Engineer: The target is a bacterial ferredoxin: MTYVIGSECVDVMDKSCVQECPVDCIYEGARMLYINPDECVDCGACKPACRVEAIYWEGDLPDDQHQHLGDNAAFFHQVLPGRVAPLGSPGGAAAVGPIGVDTPLVAAIPVECP

The starting binder is a nanobody: QVQLQESGGGLVQAGGSLRLSCTTSGFTSKNIVLSWFRQAPGEEREFVGAILYSNPGTYYADSVKGRFTISRDNAKNTFYLQMNSLKTEDTAVYYCAAEEYLIYWYYPETYWGQGTQVTVSS

Co-folded model of the target and the binder:
């Protein structure tokens, strides 16, 4: 089981959750943060830290957020736009810093800011 | 079974336009990202752009932004790549792809078409 960051994070990127993850498995894209499900240890500390309540335990994921279960994983396992290899499991977000790109799913979401 | 089939490839002069189509079938979810990719000989496959299947939203690679437009017609099970202001460097095999996000799976299922050749002559 893992925790999942959903659409409430898009264009907000509160980042309060990053400091709470004991294994540093929360990575920064351009518009959103992503939890690496292969590194996550299911501790739950990230969920209450998020100011916009964007983080869900997998078992509580709302119907309208289910695409993010696959998409958080895809951030690490698929080749992102403009890159040449998947990120895999780097062993911590601090080791690689901000990634600066998103999955196609997130990148295609319209910007809601007037 | 999910299937994708490209059509509309061909030879076109630089500065010209071409529209590719991708017919789709077999989706079991509405959570789908529809994408175009391309691959020139001897190069890595390159992301071109994407459109959300059920919601508004598109995204384009910087190399094609402003020249290419992706659209969809779900009633016809088809999405399109309109390529304008074509350059010789746009020459490639173009693939349509779909990522289907299922409720019970950790990973999206990715499906590919077989490709259609686009050749831009100078």
């Amino acid at each position: 089981m893992t925790y999942v960051i959903g659409s409430e994070c898009v264009d907000v990127m509160d980042k309060s959750c990053v400091q709470e993850c004991p294994v540093d498995c929360i990575y920064e894209g351009a518009r959103m943060l992503y939890i690496n499900p292969d590194e996550c240890v299911d501790c739950g500390a990230c969920k209450p830290a998020c100011r916009v309540e964007a983080i869900y335990w997998e078992g509580d994921l709302p119907d309208d957020q289910h695409q993010h279960l696959g998409d958080n994983a895809a951030f690490f396992h698929q080749v992102l736009p403009g890159r040449v290899a998947p990120l895999g499991s780097p062993g911590g977000a601090a080791a690689v810093g901000p990634i600066g790109v998103d999955t196609p799913l997130v990148a295609a979401i319209p910007v809601e800011c007037p | 079974q999910v299937q994708l089939q490209e059509s509309g490839g061909g030879l076109v002069q630089a500065g010209g336009s071409l529209r590719l189509s991708c017919t789709t079938s077999g989706f079991t979810s509405k959570n789908i990202v529809l994408s175009w990719f391309r691959q020139a000989p001897g190069e890595e496959r390159e992301f071109v752009g994407a459109i959300l299947y059920s919601n508004p939203g598109t995204y384009y690679a910087d190399s094609v932004k402003g020249r290419f437009t992706i659209s969809r017609d779900n009633a016809k099970n088809t999405f399109y790549l309109q390529m304008n202001s074509l350059k010789t460097e746009d020459t490639a095999v173009y693939y349509c792809a779909a990522e289907e996000y299922l409720i019970y799976w950790y990973y999206p299922e990715t499906y590919w078409g077989q490709g259609t050749q686009v050749t831009v002559s100078s």

Where do they meet?

Analyst: Mostly on the target's helices. With each chain numbered sequentially, the binder's CDR3 covers target residues from His66 to Gln78 and reaches Glu58. CDR2 lies against target Leu105 and Ala108, CDR1 touches both patches, and framework Phe47 meets target Pro81 and Pro104. Every structure and effect on binding here comes from calculation, not experiment.

Engineer: What happens on mutating binder tyrosine 107 to phenylalanine?

Analyst: Tyr107, in CDR3, rests against target Ala73 and His77. The mutation is predicted to be severely damaging. No reliable pose emerges, which suggests the hydroxyl matters, although the starting contacts don't show why.

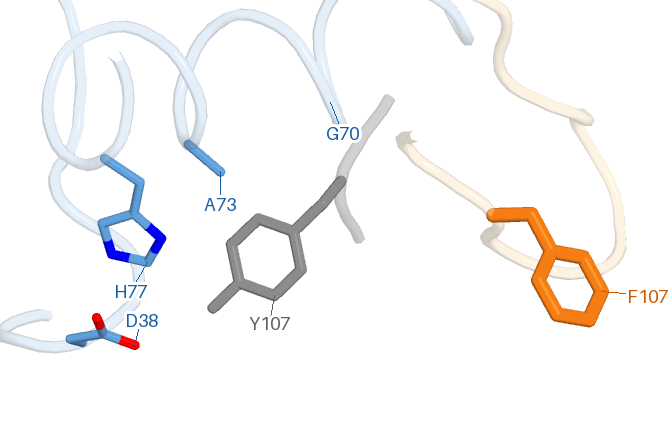
Tyrosine 107 to phenylalanine, overlaid on the earlier pose, with the old side chain gray, the new one orange, and target Asp38, Gly70, Ala73 and His77 blue. Here and below, any dashes link polar atoms that lie close in one sampled model; the text goes by what most predictions agree on, which may be fewer bonds.

Engineer: And tryptophan 105 to serine?

Analyst: This CDR3 tryptophan only grazes target Leu69. Predicted affinity rises, and the variant becomes the working design. Serine hardly touches the target either, but binder Tyr107 gains a hydrogen bond to target Asp38. Shedding bulk may let the loop settle better.

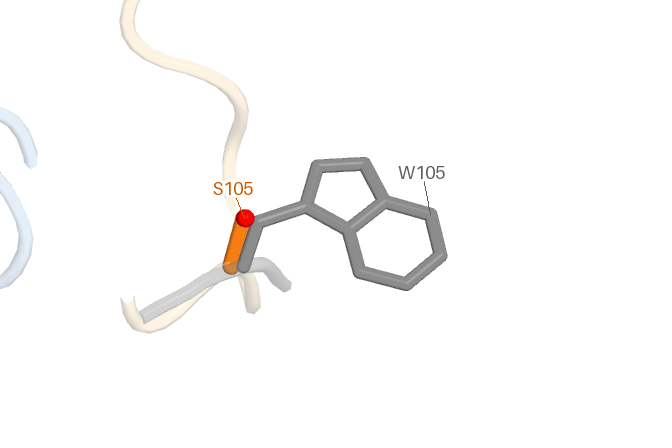
Tryptophan 105 to serine, with no target residue near enough to draw.

Engineer: What about tyrosine 107 to serine?

Analyst: The tyrosine now bonds to target Asp38 besides touching Ala73 and His77. Serine brings a large predicted loss and no dependable pose. Taken with phenylalanine, this suggests the position needs both ring and hydroxyl.

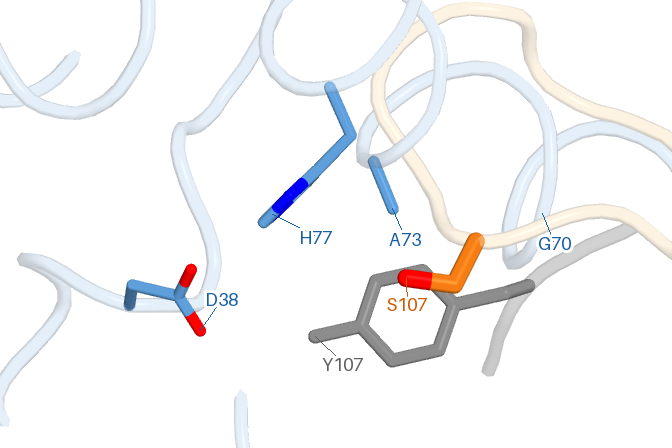
Tyrosine 107 to serine, overlaid on the earlier pose, with target Asp38, Gly70, Ala73 and His77.

Engineer: In CDR1, how does asparagine 31 to aspartate fare?

Analyst: Asn31 lies against target Gln67. The calculation favors this step, so it is carried forward. Aspartate keeps that contact and adds a hydrogen bond to target His66, plausibly because a carboxylate is a better acceptor for histidine.

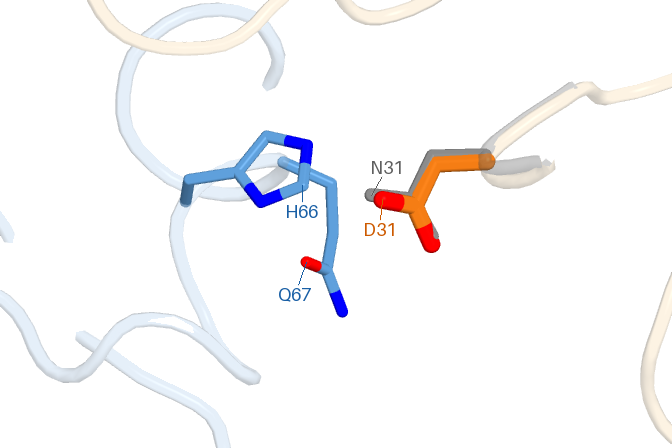
Asparagine 31 to aspartate, with target His66 and Gln67.

Engineer: And tyrosine 106 to asparagine?

Analyst: Tyr106, in CDR3, touches target Leu69 and Glu58 and hydrogen-bonds to the latter. The mutation is predicted to be tolerated, with no gain, and is not kept. Asparagine only skims the surface, so the tyrosine's contacts apparently add little overall.

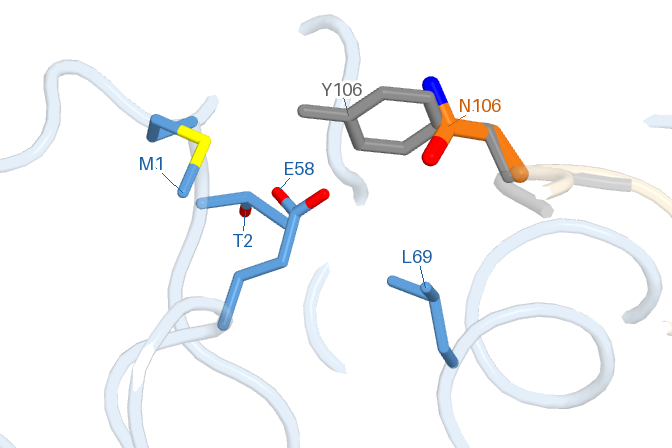
Tyrosine 106 to asparagine, with target Met1, Thr2, Glu58 and Leu69.

Engineer: What does aspartate 31 to arginine do?

Analyst: Asp31 engages target His66 and Gln67. Predicted affinity falls, so aspartate stays. The binder adopts a different pose, with arginine against target Ala108 and Ile109. A long, positive side chain probably suits the spot beside the histidine poorly.

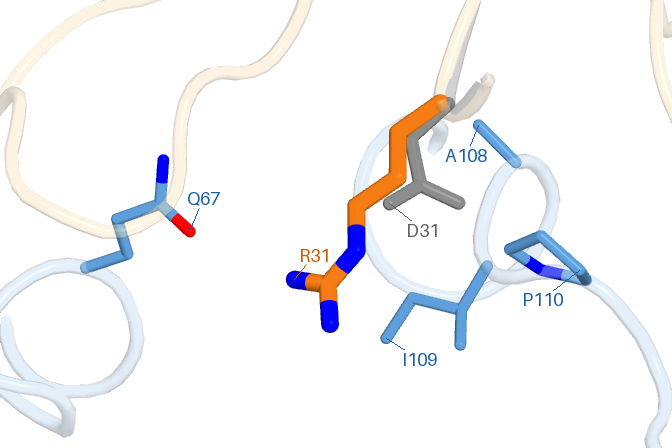
Aspartate 31 to arginine, with the old binder overlaid on the new pose beside target Gln67, Ala108, Ile109 and Pro110.

Engineer: How about tyrosine 106 to arginine?

Analyst: The tyrosine still contacts target Glu58 and Leu69. This step is predicted to be advantageous and joins the working design. Arginine forms a salt bridge with target Glu58 and leans on Pro37. Since tyrosine and asparagine fare alike, the positive charge is the likely benefit.

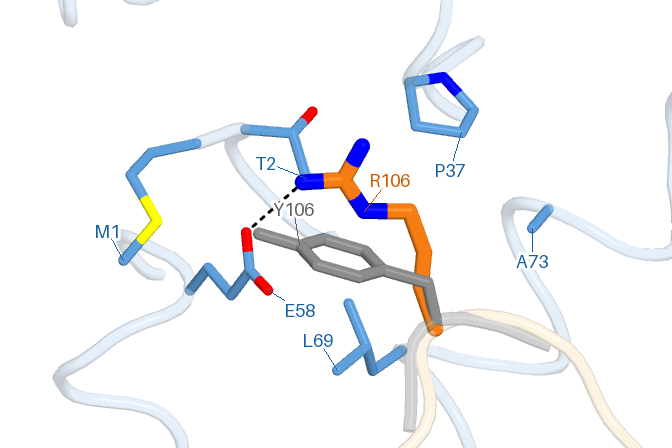
Tyrosine 106 to arginine, with target Met1, Thr2, Pro37, Glu58, Leu69 and Ala73.

Engineer: In CDR2, what about proline 56 to tyrosine?

Analyst: Pro56 just brushes target Ala108 and Pro110. The calculation disfavors the mutation, and proline remains. Tyrosine finds no lasting contact, though binder Asp31 adds packing against target His66. Proline's rigidity may help shape the loop.

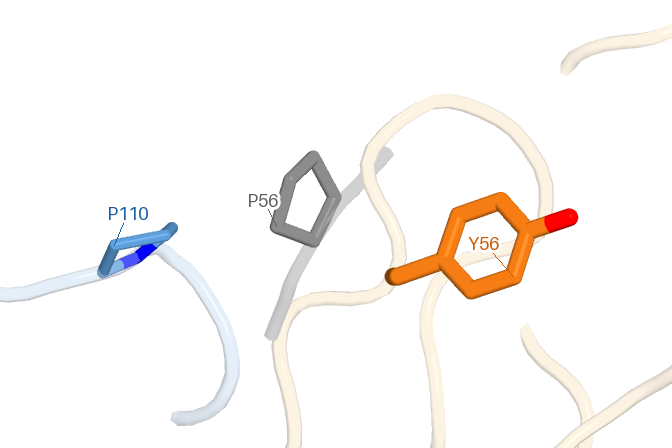
Proline 56 to tyrosine, with target Pro110.

Engineer: And valine 33 to methionine?

Analyst: Val33, in CDR1, sits against target Pro104 and Leu105. Methionine is predicted to destabilize the complex greatly. It touches the same residues, but despite some added packing elsewhere, binder Leu52 loses target Leu105 and Ile109, and binder Tyr101 loses its hydrogen bond to target Asp71. The longer chain probably crowds a snug interface.

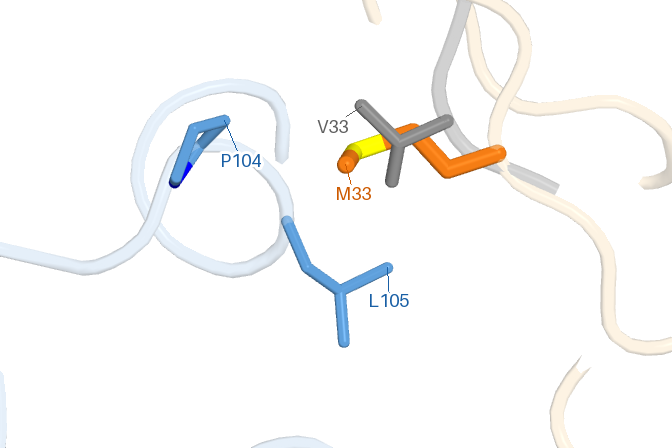
Valine 33 to methionine, with target Pro104 and Leu105.

Engineer: What follows from tyrosine 101 to lysine?

Analyst: This CDR3 ring lies across target Gln67, Gly70 and Asp71, hydrogen-bonding to the aspartate. Predicted affinity falls sharply. The pose changes and lysine holds no consistent contact. A flexible positive chain apparently cannot replace a flat ring on this helix, even beside an acid.

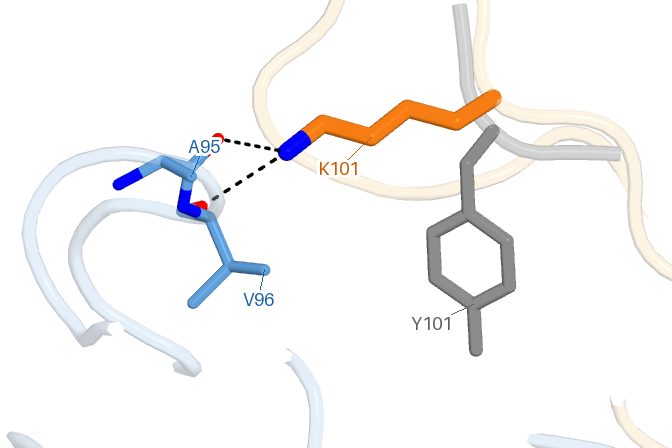
Tyrosine 101 to lysine, with the old binder overlaid on the new pose beside target Ala95 and Val96.

Engineer: And threonine 58 to glutamate?

Analyst: Thr58, in CDR2, makes a backbone-to-backbone hydrogen bond with target Ala108. Predicted affinity is about unchanged, and threonine stays. Glutamate preserves the bond, presumably because the side chain takes no part in it.

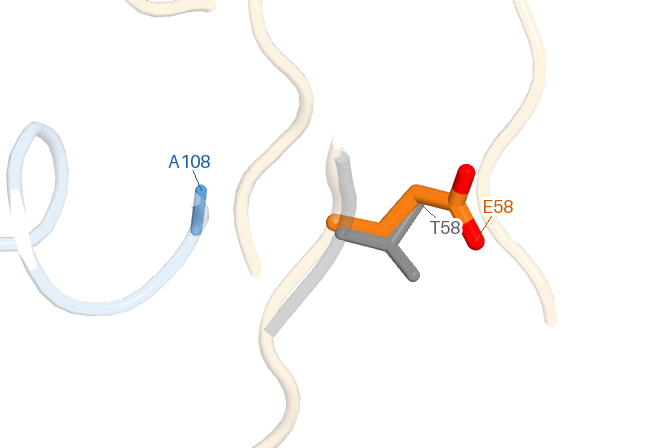
Threonine 58 to glutamate, with target Ala108.

Engineer: Back in CDR3, how does isoleucine 103 to lysine fare?

Analyst: Ile103 rests on target His66. The step is predicted to be neutral and is not adopted. Lysine retains that contact and adds a salt bridge to target Asp63, whose benefit may be offset by the cost of taking water from both charges.

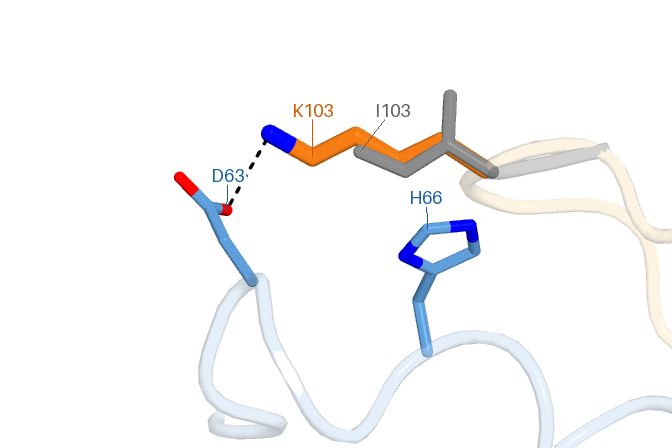
Isoleucine 103 to lysine, with target Asp63 and His66.

Engineer: And isoleucine 103 to leucine?

Analyst: Starting from the same contact with target His66, the calculation shows no real preference, so isoleucine remains. Leucine touches target Asp63 and His66, while binder Asp31 shifts its packing from target Gln67 to His66. These look like equivalent arrangements.

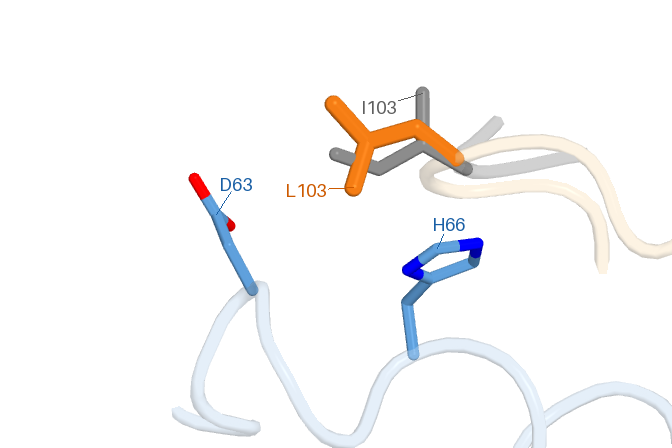
Isoleucine 103 to leucine, with target Asp63 and His66.

Engineer: What about glycine 57 to arginine?

Analyst: Gly57, in CDR2, makes only glancing contact with target Ala108 and Pro110. The predicted loss is large. Arginine reaches target Pro110, and binder Tyr107 gains packing on target Pro37 and Asp38. However, binder Thr58 loses its backbone bond, and binder Leu52 parts from target Leu105 and Ile109. Glycine's small size or flexibility probably lets CDR2 lie close.

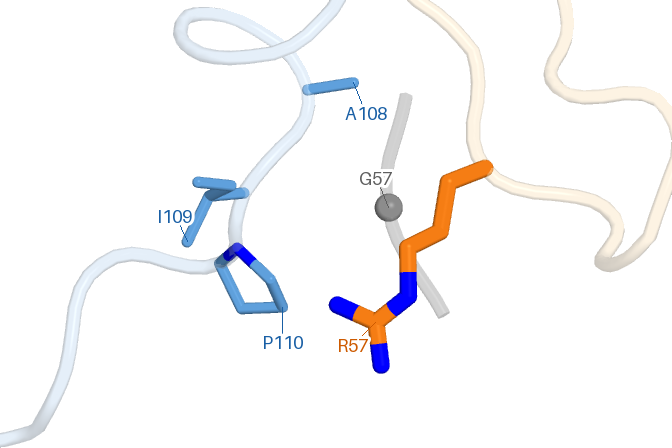
Glycine 57 to arginine, with target Ala108, Ile109 and Pro110.

Engineer: And isoleucine 103 to arginine?

Analyst: The isoleucine's partner is still target His66. Arginine is predicted to be tolerated without benefit, and the working design stands. It trades that contact for a salt bridge to target Asp63, while binder Leu52 loses target Ile109. The position seems permissive.

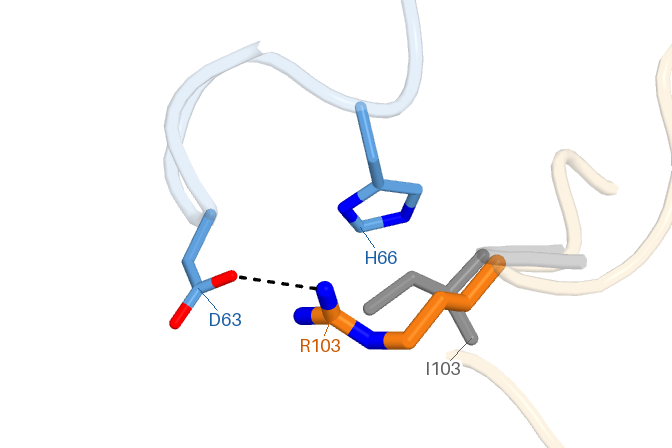
Isoleucine 103 to arginine, with target Asp63 and His66.

Engineer: What does glutamate 99 to threonine do?

Analyst: Glu99, in CDR3, hydrogen-bonds to target Gln78. The mutation gives a predicted gain and is kept. Threonine scarcely reaches that glutamine, and binder Pro108 loses contact with target Ala74, so the contacts don't explain the result. Removing a negative charge near an acidic target might help.

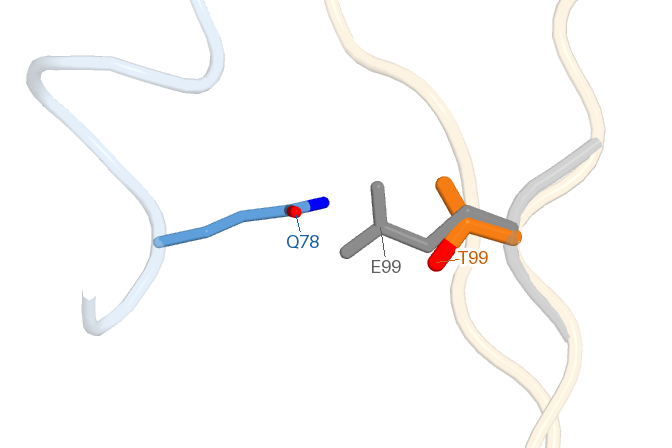
Glutamate 99 to threonine, with target Gln78.

Engineer: Which design ranks highest overall?

Analyst: The one combining tryptophan 105 to serine, asparagine 31 to aspartate, tyrosine 106 to arginine and glutamate 99 to threonine. The calculation strongly favors it over the start: QVQLQESGGGLVQAGGSLRLSCTTSGFTSKDIVLSWFRQAPGEEREFVGAILYSNPGTYYADSVKGRFTISRDNAKNTFYLQMNSLKTEDTAVYYCAATEYLIYSRYPETYWGQGTQVTVSS

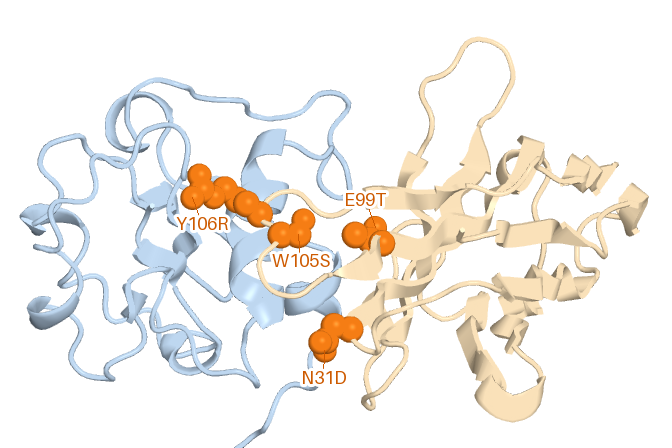
The final complex, with the target pale blue, the binder pale orange and side chains that differ from the start as orange spheres.

Engineer: So what does this target want from a binder?

Analyst: The predictions favor tyrosines at binder positions 101 and 107, with rings against the helical surface and hydrogen bonds to target Asp71 and Asp38, respectively. They also favor arginine at 106 facing target Glu58, and aspartate at 31 beside target His66.

Around target Leu105 and Ala108, they favor a close fit: compact Val33 on the binder, with Pro56 and Gly57 apparently positioning Leu52 and the backbone of residue 58. Binder Phe47 and Tyr59 also line this patch, though no mutation tests them.

Elsewhere on the binder, serine is preferred to tryptophan at 105 and threonine to glutamate at 99, while 58 and 103 accept the alternatives tried. The predictions argue against added bulk at 33, 56 or 57, arginine at 31, and replacing Tyr101 or Tyr107.